Biochemist: The target is an anti-sigma factor antagonist from Armatimonadota: MTLKTRKIDEVMIVGVPGPNLDISSSDAFKIAMAPILASDRKVVLDLGDVEFMDSSALGSFLTCLRQLNAAGGDMKLCRMRKTIRNLFELVRMHRVFEILDTADEAAASFR

The starting nanobody, numbered sequentially, is: QVQLVESGGGLVQPGRSLRLSCAASGYDVDDYAKAWYRQAPGKQRELVASILVLGKTNYADSVKGRFTISRDNGKNTVYLQMNSLKPEDTAVYYCNVRIRNYWGQGTQVTVSS

Folding the sequences together gives this model.
Amino acid sequence: MTLKTRKIDEVMIVGVPGPNLDISSSDAFKIAMAPILASDRKVVLDLGDVEFMDSSALGSFLTCLRQLNAAGGDMKLCRMRKTIRNLFELVRMHRVFEILDTADEAAASFR
Amino acid sequence: QVQLVESGGGLVQPGRSLRLSCAASGYDVDDYAKAWYRQAPGKQRELVASILVLGKTNYADSVKGRFTISRDNGKNTVYLQMNSLKPEDTAVYYCNVRIRNYWGQGTQVTVSS
């Protein structure tokens, strides 16, 4: 899995490839995230290309968040499609993550 | 139906304080993070502060240490305490319910001598 990365003002913006992030790709996602989590403390996942997620994907997001929080950092989400938003609301994950409309807005929200 | 009503804006001198309020009403609005945004003339709307359902807060660098977001779960009201106001804080301030993207009409804050 190849993550598209760029920085805005020291915030690492990570484009998650779609359309699916599920049990078949969750391990590859965690492997690809590992170097980012080791080097960066302010991380934004751009979900604009993601149309489907399952419980394994949600679990991997929580794992990444916990690792960043333990290191004094945070992970925020942006560009969430309606189907992913509905999933987050159903399982109450919208209570856990800060979710913004754009990558610029998410980068600006750090500190 | 969801309604967001901002209040507390006005004209104040630099260095003074204002407290903005956002009264949120409607189904399920208290289960979402809330935020204050602002928009100065000719500029894009920018995030000022946010508060998650579980109480975590975030602030823009330009207001950190001067502004405080808070909320009253019992009244579905979110506040923005704005201290040490500067002319650059002049803007229309908007209340927002995250994810659902409900917005209020805005309240004008003008900081001028």
């Amino acid at each position: 899995m190849t993550l598209k990365t760029r920085k805005i003002d020291e915030v690492m913006i990570v484009g998650v490839p779609g359309p699916n992030l599920d049990i078949s790709s969750s391990d590859a996602f965690k492997i690809a995230m590992a170097p980012i989590l080791a080097s960066d403390r302010k991380v934004v996942l751009d979900l604009g290309d993601v149309e489907f997620m399952d419980s394994s994907a949600l679990g991997s997001f929580l794992t990444c968040l916990r690792q960043l929080n333990a290191a004094g950092g945070d992970m925020k989400l942006c560009r969430m499609r309606k189907t992913i938003r509905n999933l987050f609301e159903l399982v109450r994950m919208h209570r856990v993550f800060e979710i913004l409309d754009t990558a610029d807005e998410a980068a600006a929200s750090f500190r | 139906q969801v309604q967001l009503v901002e209040s507390g804006g006005g004209l104040v001198q630099p260095g003074r304080s204002l407290r903005l309020s956002c009264a949120a009403s409607g189904y399920d609005v208290d289960d979402y993070a809330k935020a204050w945004y602002r928009q100065a003339p000719g500029k894009q709307r920018e995030l000022v502060a946010s508060i998650l359902v579980l109480g975590k807060t975030n602030y823009a660098d330009s207001v950190k240490g001067r502004f405080t977001i808070s909320r009253d779960n019992g009244k579905n009201t979110v506040y923005l305490q704005m201290n040490s106001l500067k002319p650059e804080d002049t803007a229309v301030y908007y209340c927002n319910v995250r994810i659902r993207n409900y917005w209020g009409q805005g309240t004008q804050v003008t900081v001028s001598s």

Structural biologist: All structures and binding changes here come from computational predictions, not measurements.

Biochemist: Would V53T, N58G and Y59L together tighten or loosen the grip? The binder's Val53 rests against target Arg95, Asn58 hydrogen-bonds to target Lys76 and Glu98, and Tyr59 grazes target Ser109 and Arg111.

Structural biologist: Loosen it greatly, by prediction, leaving no reliable pose. Glycine cannot make Asn58's side-chain bonds, though any of the three replacements could be responsible.

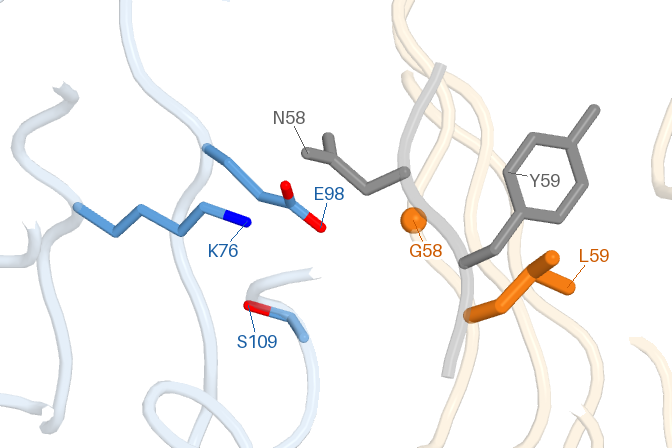
N58G and Y59L near target Lys76, Glu98 and Ser109, with old side chains gray, new ones orange and target residues blue. These views use one predicted model apiece and draw its polar contacts as dashes; the discussion ignores those that don't recur across predictions.

Biochemist: Next come D31Y, L54I and Y59F. Binder Asp31 forms salt bridges with target Arg92 and Arg95 and hydrogen-bonds to His94; binder Leu54 and Tyr59 make only glancing contact. Mutant and parent bind about equally: true or false?

Structural biologist: False; predicted binding is far worse, and the placement is uncertain. Losing an acid between two arginines is a plausible cause.

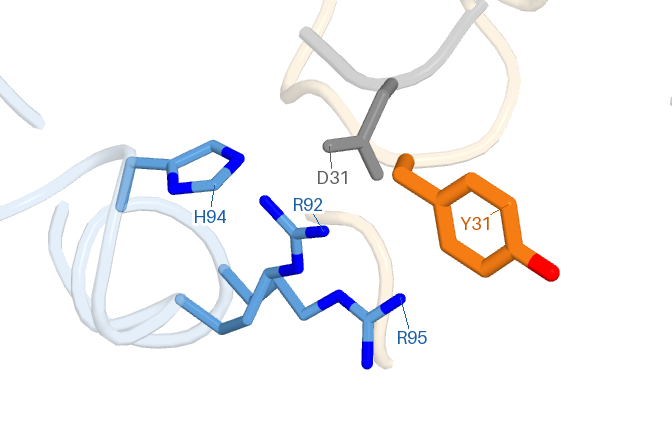
D31Y beside target Arg92, His94 and Arg95.

Biochemist: Would you keep or drop L54R, which replaces the leucine brushing target Arg95?

Structural biologist: Drop it; predicted binding suffers. No dependable pose emerges, but the two arginines may repel each other.

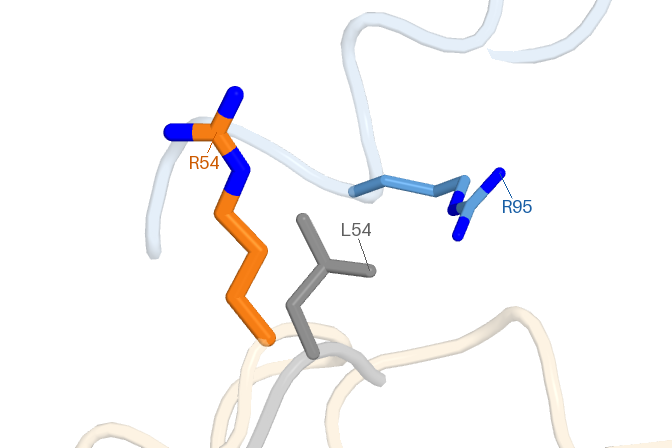
L54R beside target Arg95.

Biochemist: Does L52R with L54V reduce affinity? Both leucines are in CDR2, Leu52 lying against target Glu98 and Leu54 at the edge of target Arg95.

Structural biologist: No, it raises predicted affinity, and this becomes the parent. Arg52 forms salt bridges with target Asp74 and Glu98, hydrogen-bonds to the Val96 backbone and leans on Phe97. Val54 nestles against target Val96. Binder Lys56, Asn58 and Asp61 gain hydrogen bonds, while Tyr37 loses target Glu105. A positive charge seems suited to those two acids, although the replacements share the credit.

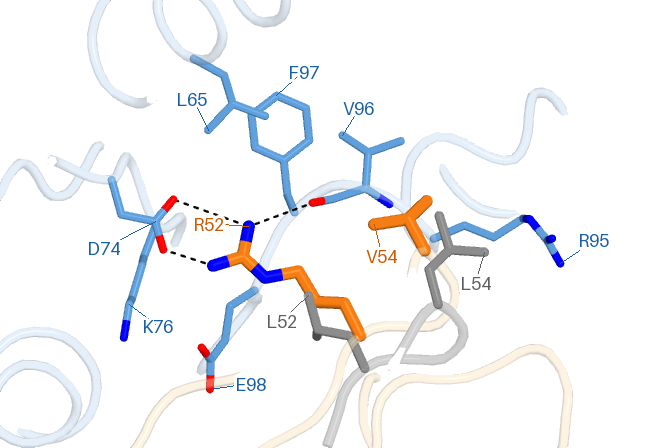
L52R and L54V with target Asp74, Arg95, Val96, Phe97 and Glu98.

Biochemist: Do S50E, R98L and R100T do anything to binding? Binder Ser50 hydrogen-bonds to target Glu98, which also pairs with binder Arg98. Binder Arg100 pairs with target Glu89 but lies against the like-charged Arg85.

Structural biologist: Yes, they weaken it sharply in the prediction, with no trustworthy pose. Target Glu98 would lose a positive partner and gain a negative neighbor, which probably contributes.

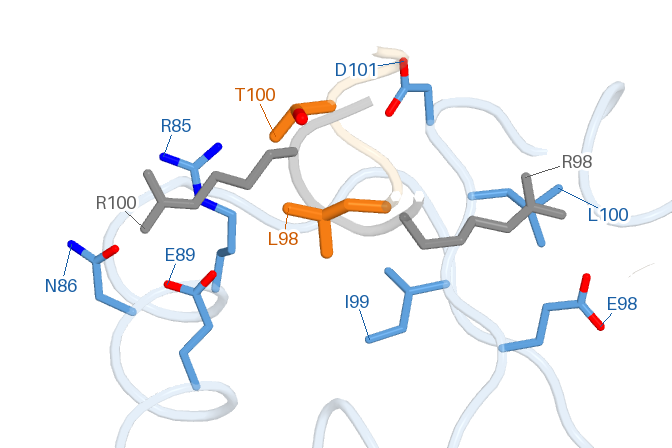
R98L and R100T overlaid on the parent's pose, near target Arg85, Glu89, Glu98 and Leu100.

Biochemist: How would R52L, V54L and R100L change the interaction? Binder Arg52 holds target Asp74 and Glu98, Val54 touches target Val96, and Arg100 pairs with target Glu89.

Structural biologist: They are predicted to weaken it greatly, and the docking is unresolved. Restoring both CDR2 leucines undoes the earlier gain, and removing Arg100's salt bridge may add to the cost.

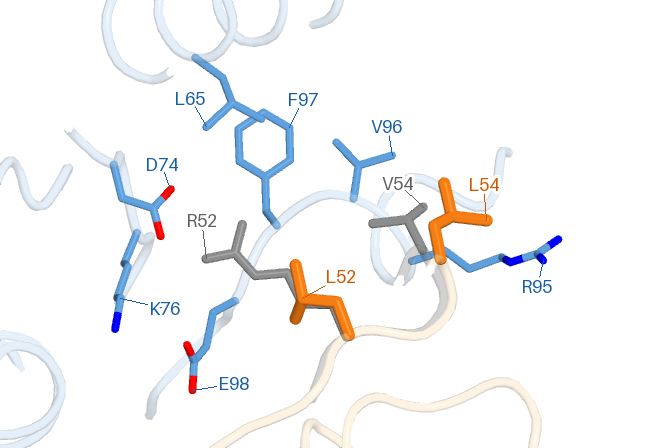
R52L and V54L near target Asp74, Val96, Phe97 and Glu98.

Biochemist: Tighter or looser with S50I, N58Y and N101Q? These binder positions currently hydrogen-bond to the target's Glu98, Ser109 backbone and Asp101, respectively.

Structural biologist: Much looser, says the model, which cannot place the mutant reliably. Isoleucine has no hydroxyl to offer Glu98, but three simultaneous changes obscure the cause.

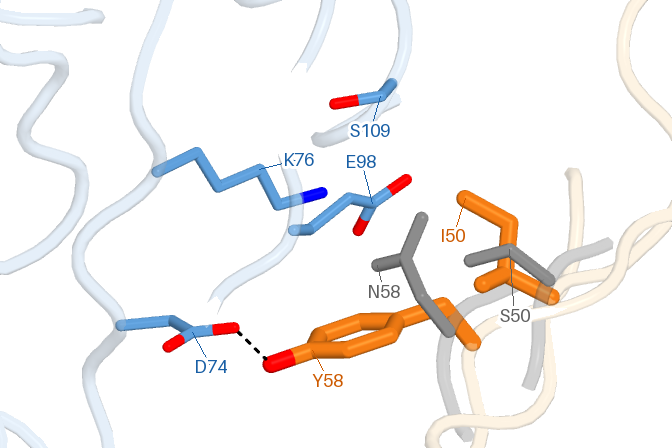
N58Y and S50I near target Lys76, Glu98 and Ser109.

Biochemist: In CDR3, Ile99 sits against the target's Arg85, Glu89 and its own Ile99. The I99L mutant binds about as well as the parent: true or false?

Structural biologist: False; it is predicted to bind better and becomes the parent. Leu99 contacts target His94 and Ile99, and binder Val54 now reaches target Arg95. Meanwhile binder Lys56 loses its bonds to target Asn69 and Asp74, and binder Arg100 eases away from target Arg85. Leucine's branching may fit better in this setting, but the contacts don't clearly explain the gain.

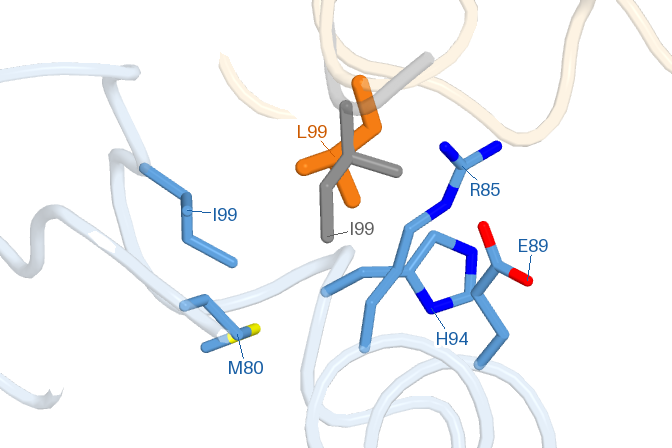
I99L among target Arg85, Glu89, His94 and Ile99.

Biochemist: Keep or drop S50D with K56M? Binder Ser50 bonds to target Glu98, while Lys56 now only skims target Asn69 and Asp74.

Structural biologist: Drop it; computed binding suffers badly. Asp50 puts a negative charge beside target Glu98, Met56 remains peripheral, and Val54 loses its packing against target Arg95. Trading a hydrogen bond for repulsion is the likeliest explanation.

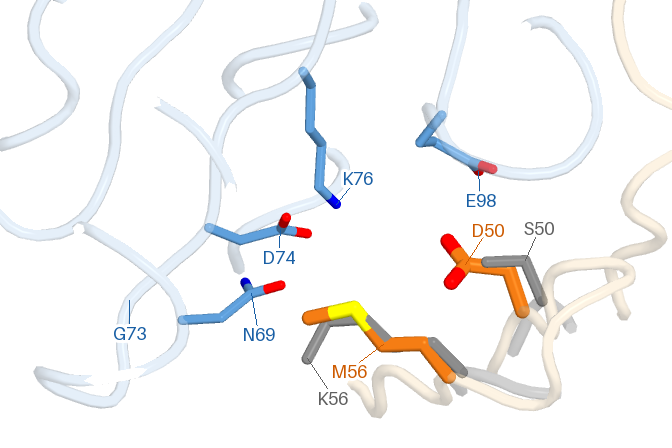
K56M and S50D near target Asn69, Asp74 and Glu98.

Biochemist: Do D31L, S50I and R100K reduce affinity? Binder Asp31 engages target His94 and Arg95, Ser50 bonds to target Glu98, and Arg100 hardly reaches target Glu89.

Structural biologist: Yes, predicted affinity falls steeply, and no pose is convincing. Two polar anchors become hydrocarbon, which presumably matters more than exchanging arginine for lysine.

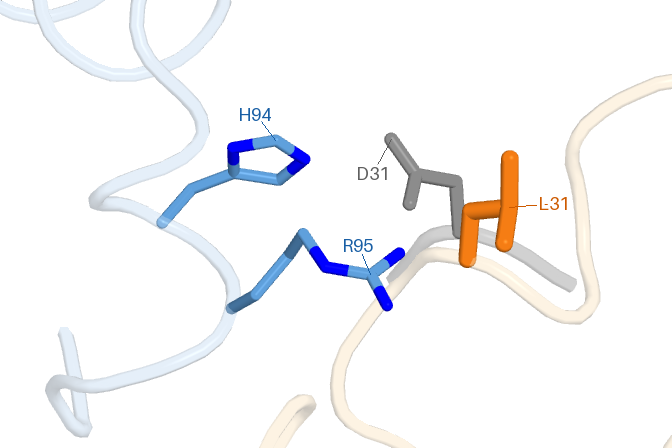
D31L overlaid on the parent's pose, beside target His94 and Arg95.

Biochemist: Does V54I with L99E affect binding at all? Binder Val54 touches target Arg95 and Val96, with a backbone bond to the former, and Leu99 meets target His94 and Ile99.

Structural biologist: Yes, modelled binding is much weaker, without a settled pose. Burying a carboxylate against the target's isoleucine is probably costly, though the larger residue at 54 could also interfere.

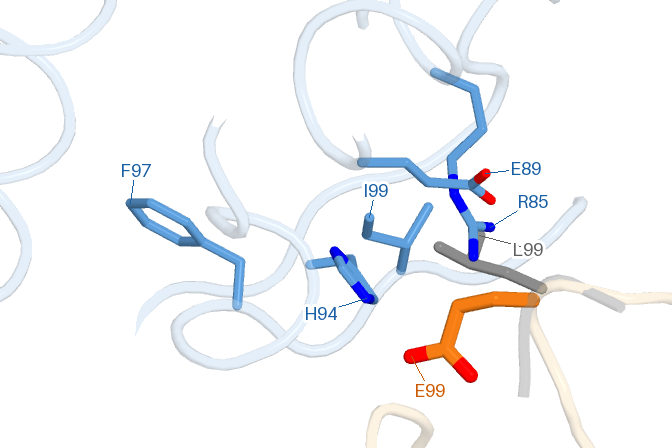
L99E near target Arg85, Glu89, His94 and Ile99.

Biochemist: How would R52L, L99I and R100F change things? Binder Arg52 bridges target Asp74 and Glu98, Leu99 lies against target His94 and Ile99, and Arg100 grazes target Glu89.

Structural biologist: They are expected to weaken binding severely, and the arrangement is uncertain. Giving up Arg52's salt bridges is a reasonable suspect, though it is not tested alone.

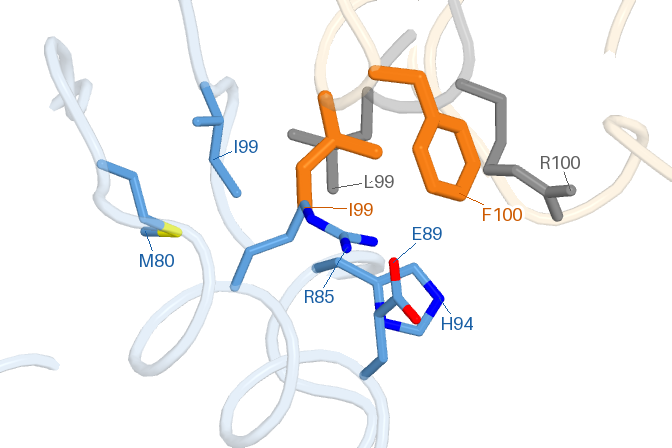
L99I and R100F near target Arg85, Glu89, His94 and Ile99.

Biochemist: Would S50T alone tighten or loosen the grip? It replaces the serine bonded to target Glu98 with another hydroxyl residue.

Structural biologist: Loosen it drastically, according to the prediction. With no credible pose, I can only infer that the extra methyl crowds the site or misdirects the hydroxyl. That would fit the results with the larger glutamate, aspartate and isoleucine here.

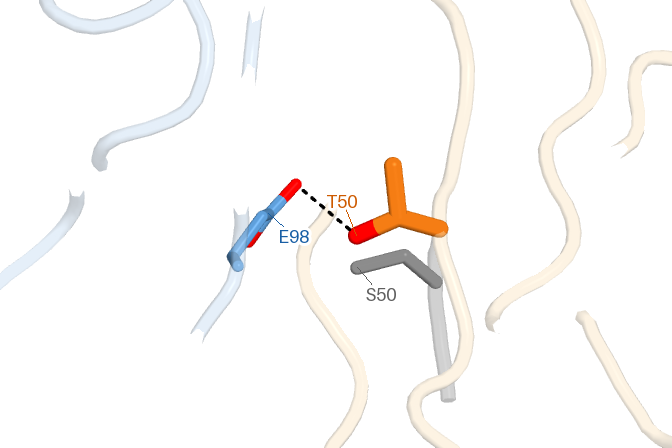
S50T beside target Glu98.

Biochemist: R52Y and L99F replace the arginine pairing with target Asp74 and Glu98 and the leucine touching target His94 and Ile99. Binding stays about equal: true or false?

Structural biologist: False; it is computed to be far worse, with no clear docking. Tyrosine lacks the charge for those acids, and phenylalanine may be too bulky.

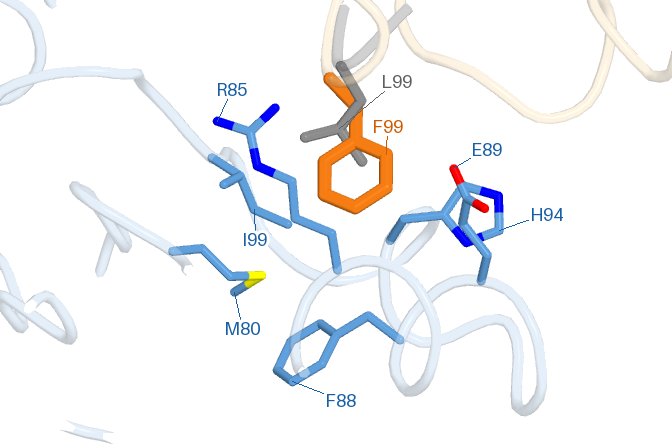
L99F near target Arg85, Phe88, His94 and Ile99.

Biochemist: Would you keep V53D with R98K? Binder Val53 rests on target Arg95, and Arg98 forms a salt bridge with target Glu98.

Structural biologist: Drop it; predicted binding deteriorates greatly, and the pose is unreliable. The charges look compatible, so perhaps valine's nonpolar surface or arginine's reach is what matters.

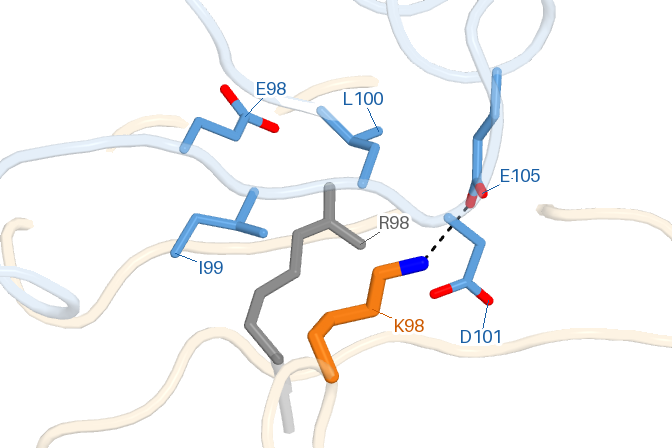
R98K near target Glu98, Leu100 and Asp101.

Biochemist: Do A33N, N58Y and R100Y reduce affinity? Binder Ala33, in CDR1, has no steady contact, Asn58 bonds to target Lys76 and the Ser109 backbone, and Arg100 only brushes target Glu89.

Structural biologist: No, predicted affinity rises greatly, making this the parent. Asn33 hydrogen-bonds to target Glu98 and the backbones of His94 and Phe97, and touches Arg95. Tyr58 lies against target Phe110 and bonds to its backbone. Tyr100 rests on target Arg85 and Glu89, hydrogen-bonding to the latter. Binder Lys56 regains target Asn69 and Asp74, and Asn101 regains target Asp101, though Val54 loses its backbone bond.

Asparagine's amide can both donate and accept hydrogen bonds, which likely suits the exposed backbone. N58Y also appeared in a much poorer mutant, so its companions there, or that parent, probably caused the loss.

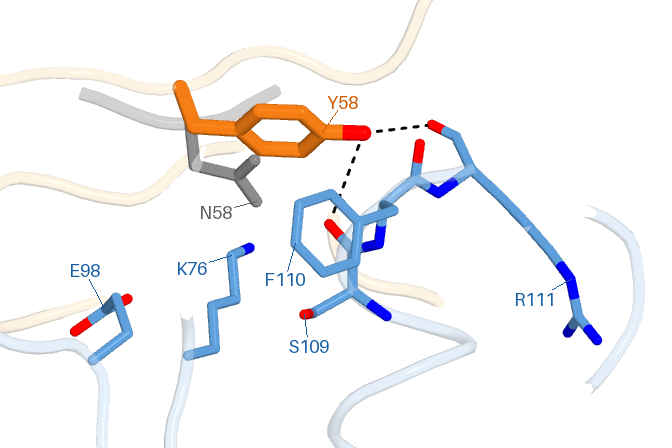
N58Y near target Lys76, Ser109 and Phe110.

Biochemist: Does Y100R do anything to binding? It removes the tyrosine's contacts with target Arg85 and Glu89.

Structural biologist: Not really; it is predicted to be neutral, so the parent stays. Arg100 forms a salt bridge with target Glu89 but sits near Arg85, perhaps an even trade. This suggests the preceding gain comes mainly from Asn33, Tyr58 or both.

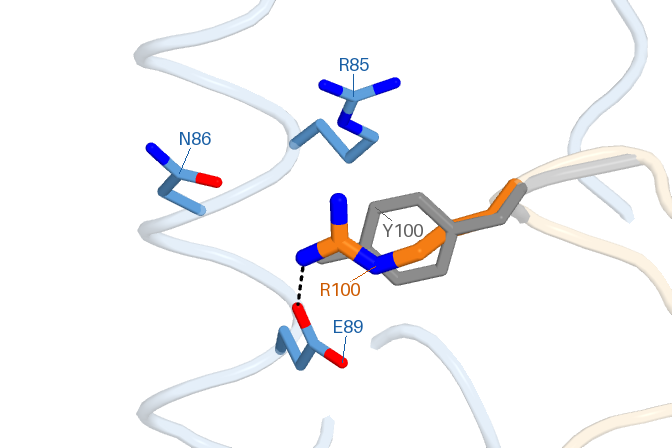
Y100R near target Arg85, Asn86 and Glu89.

Biochemist: How would L99I change the interaction? Binder Leu99 now touches target Arg85, Glu89 and His94.

Structural biologist: It likely wouldn't, by prediction, and leucine stays. The isoleucine contacts target Arg85 and Ile99. Leucine's earlier advantage apparently depends on the surrounding residues.

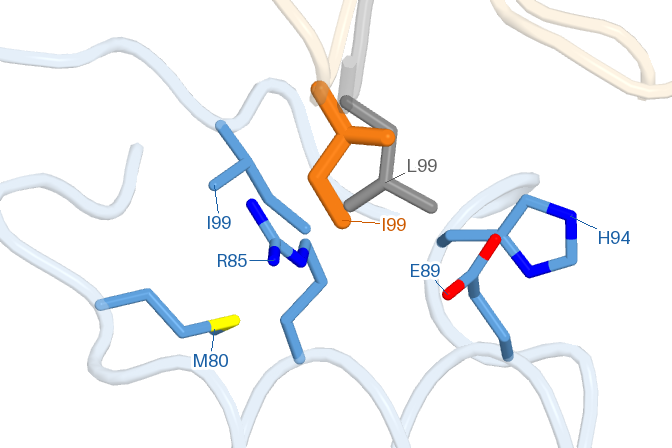
L99I among target Arg85, Glu89, His94 and Ile99.

Biochemist: Which design is best overall?

Structural biologist: The one carrying A33N, L52R, L54V, N58Y, I99L and R100Y. Its modelled interface is confident, and it is predicted to bind far better than the starting nanobody.

Its sequence is: QVQLVESGGGLVQPGRSLRLSCAASGYDVDDYNKAWYRQAPGKQRELVASIRVVGKTYYADSVKGRFTISRDNGKNTVYLQMNSLKPEDTAVYYCNVRLYNYWGQGTQVTVSS

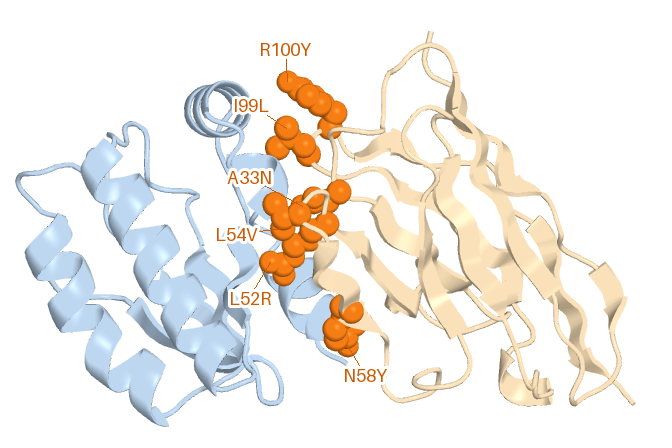
The whole final complex, with the target pale blue, the binder pale orange and side chains differing from the start as orange spheres.

Biochemist: What does this target want from a binder?

Structural biologist: The predictions favor polar partners around target Glu98: a small serine at binder position 50, asparagine at 33, and arginines at 52 and 98. Binder Arg52 and Lys56 also answer target Asp74. The target's basic Arg92 and Arg95 suit aspartate at 31, while valines at 53 and 54 cover Arg95 and Val96.

Tyrosine at 58 fits against target Phe110. Toward target Arg85 and Glu89, the predictions accept leucine or isoleucine at 99 and tyrosine or arginine at 100, with binder Tyr32 also bonding to Glu89.

They disfavor enlarging Ser50 or putting arginine at 54. On less certain evidence, from combined replacements, avoid acids near target Glu98, removing the charges at 31, 52 or 98, and a charged or aromatic side chain at 99.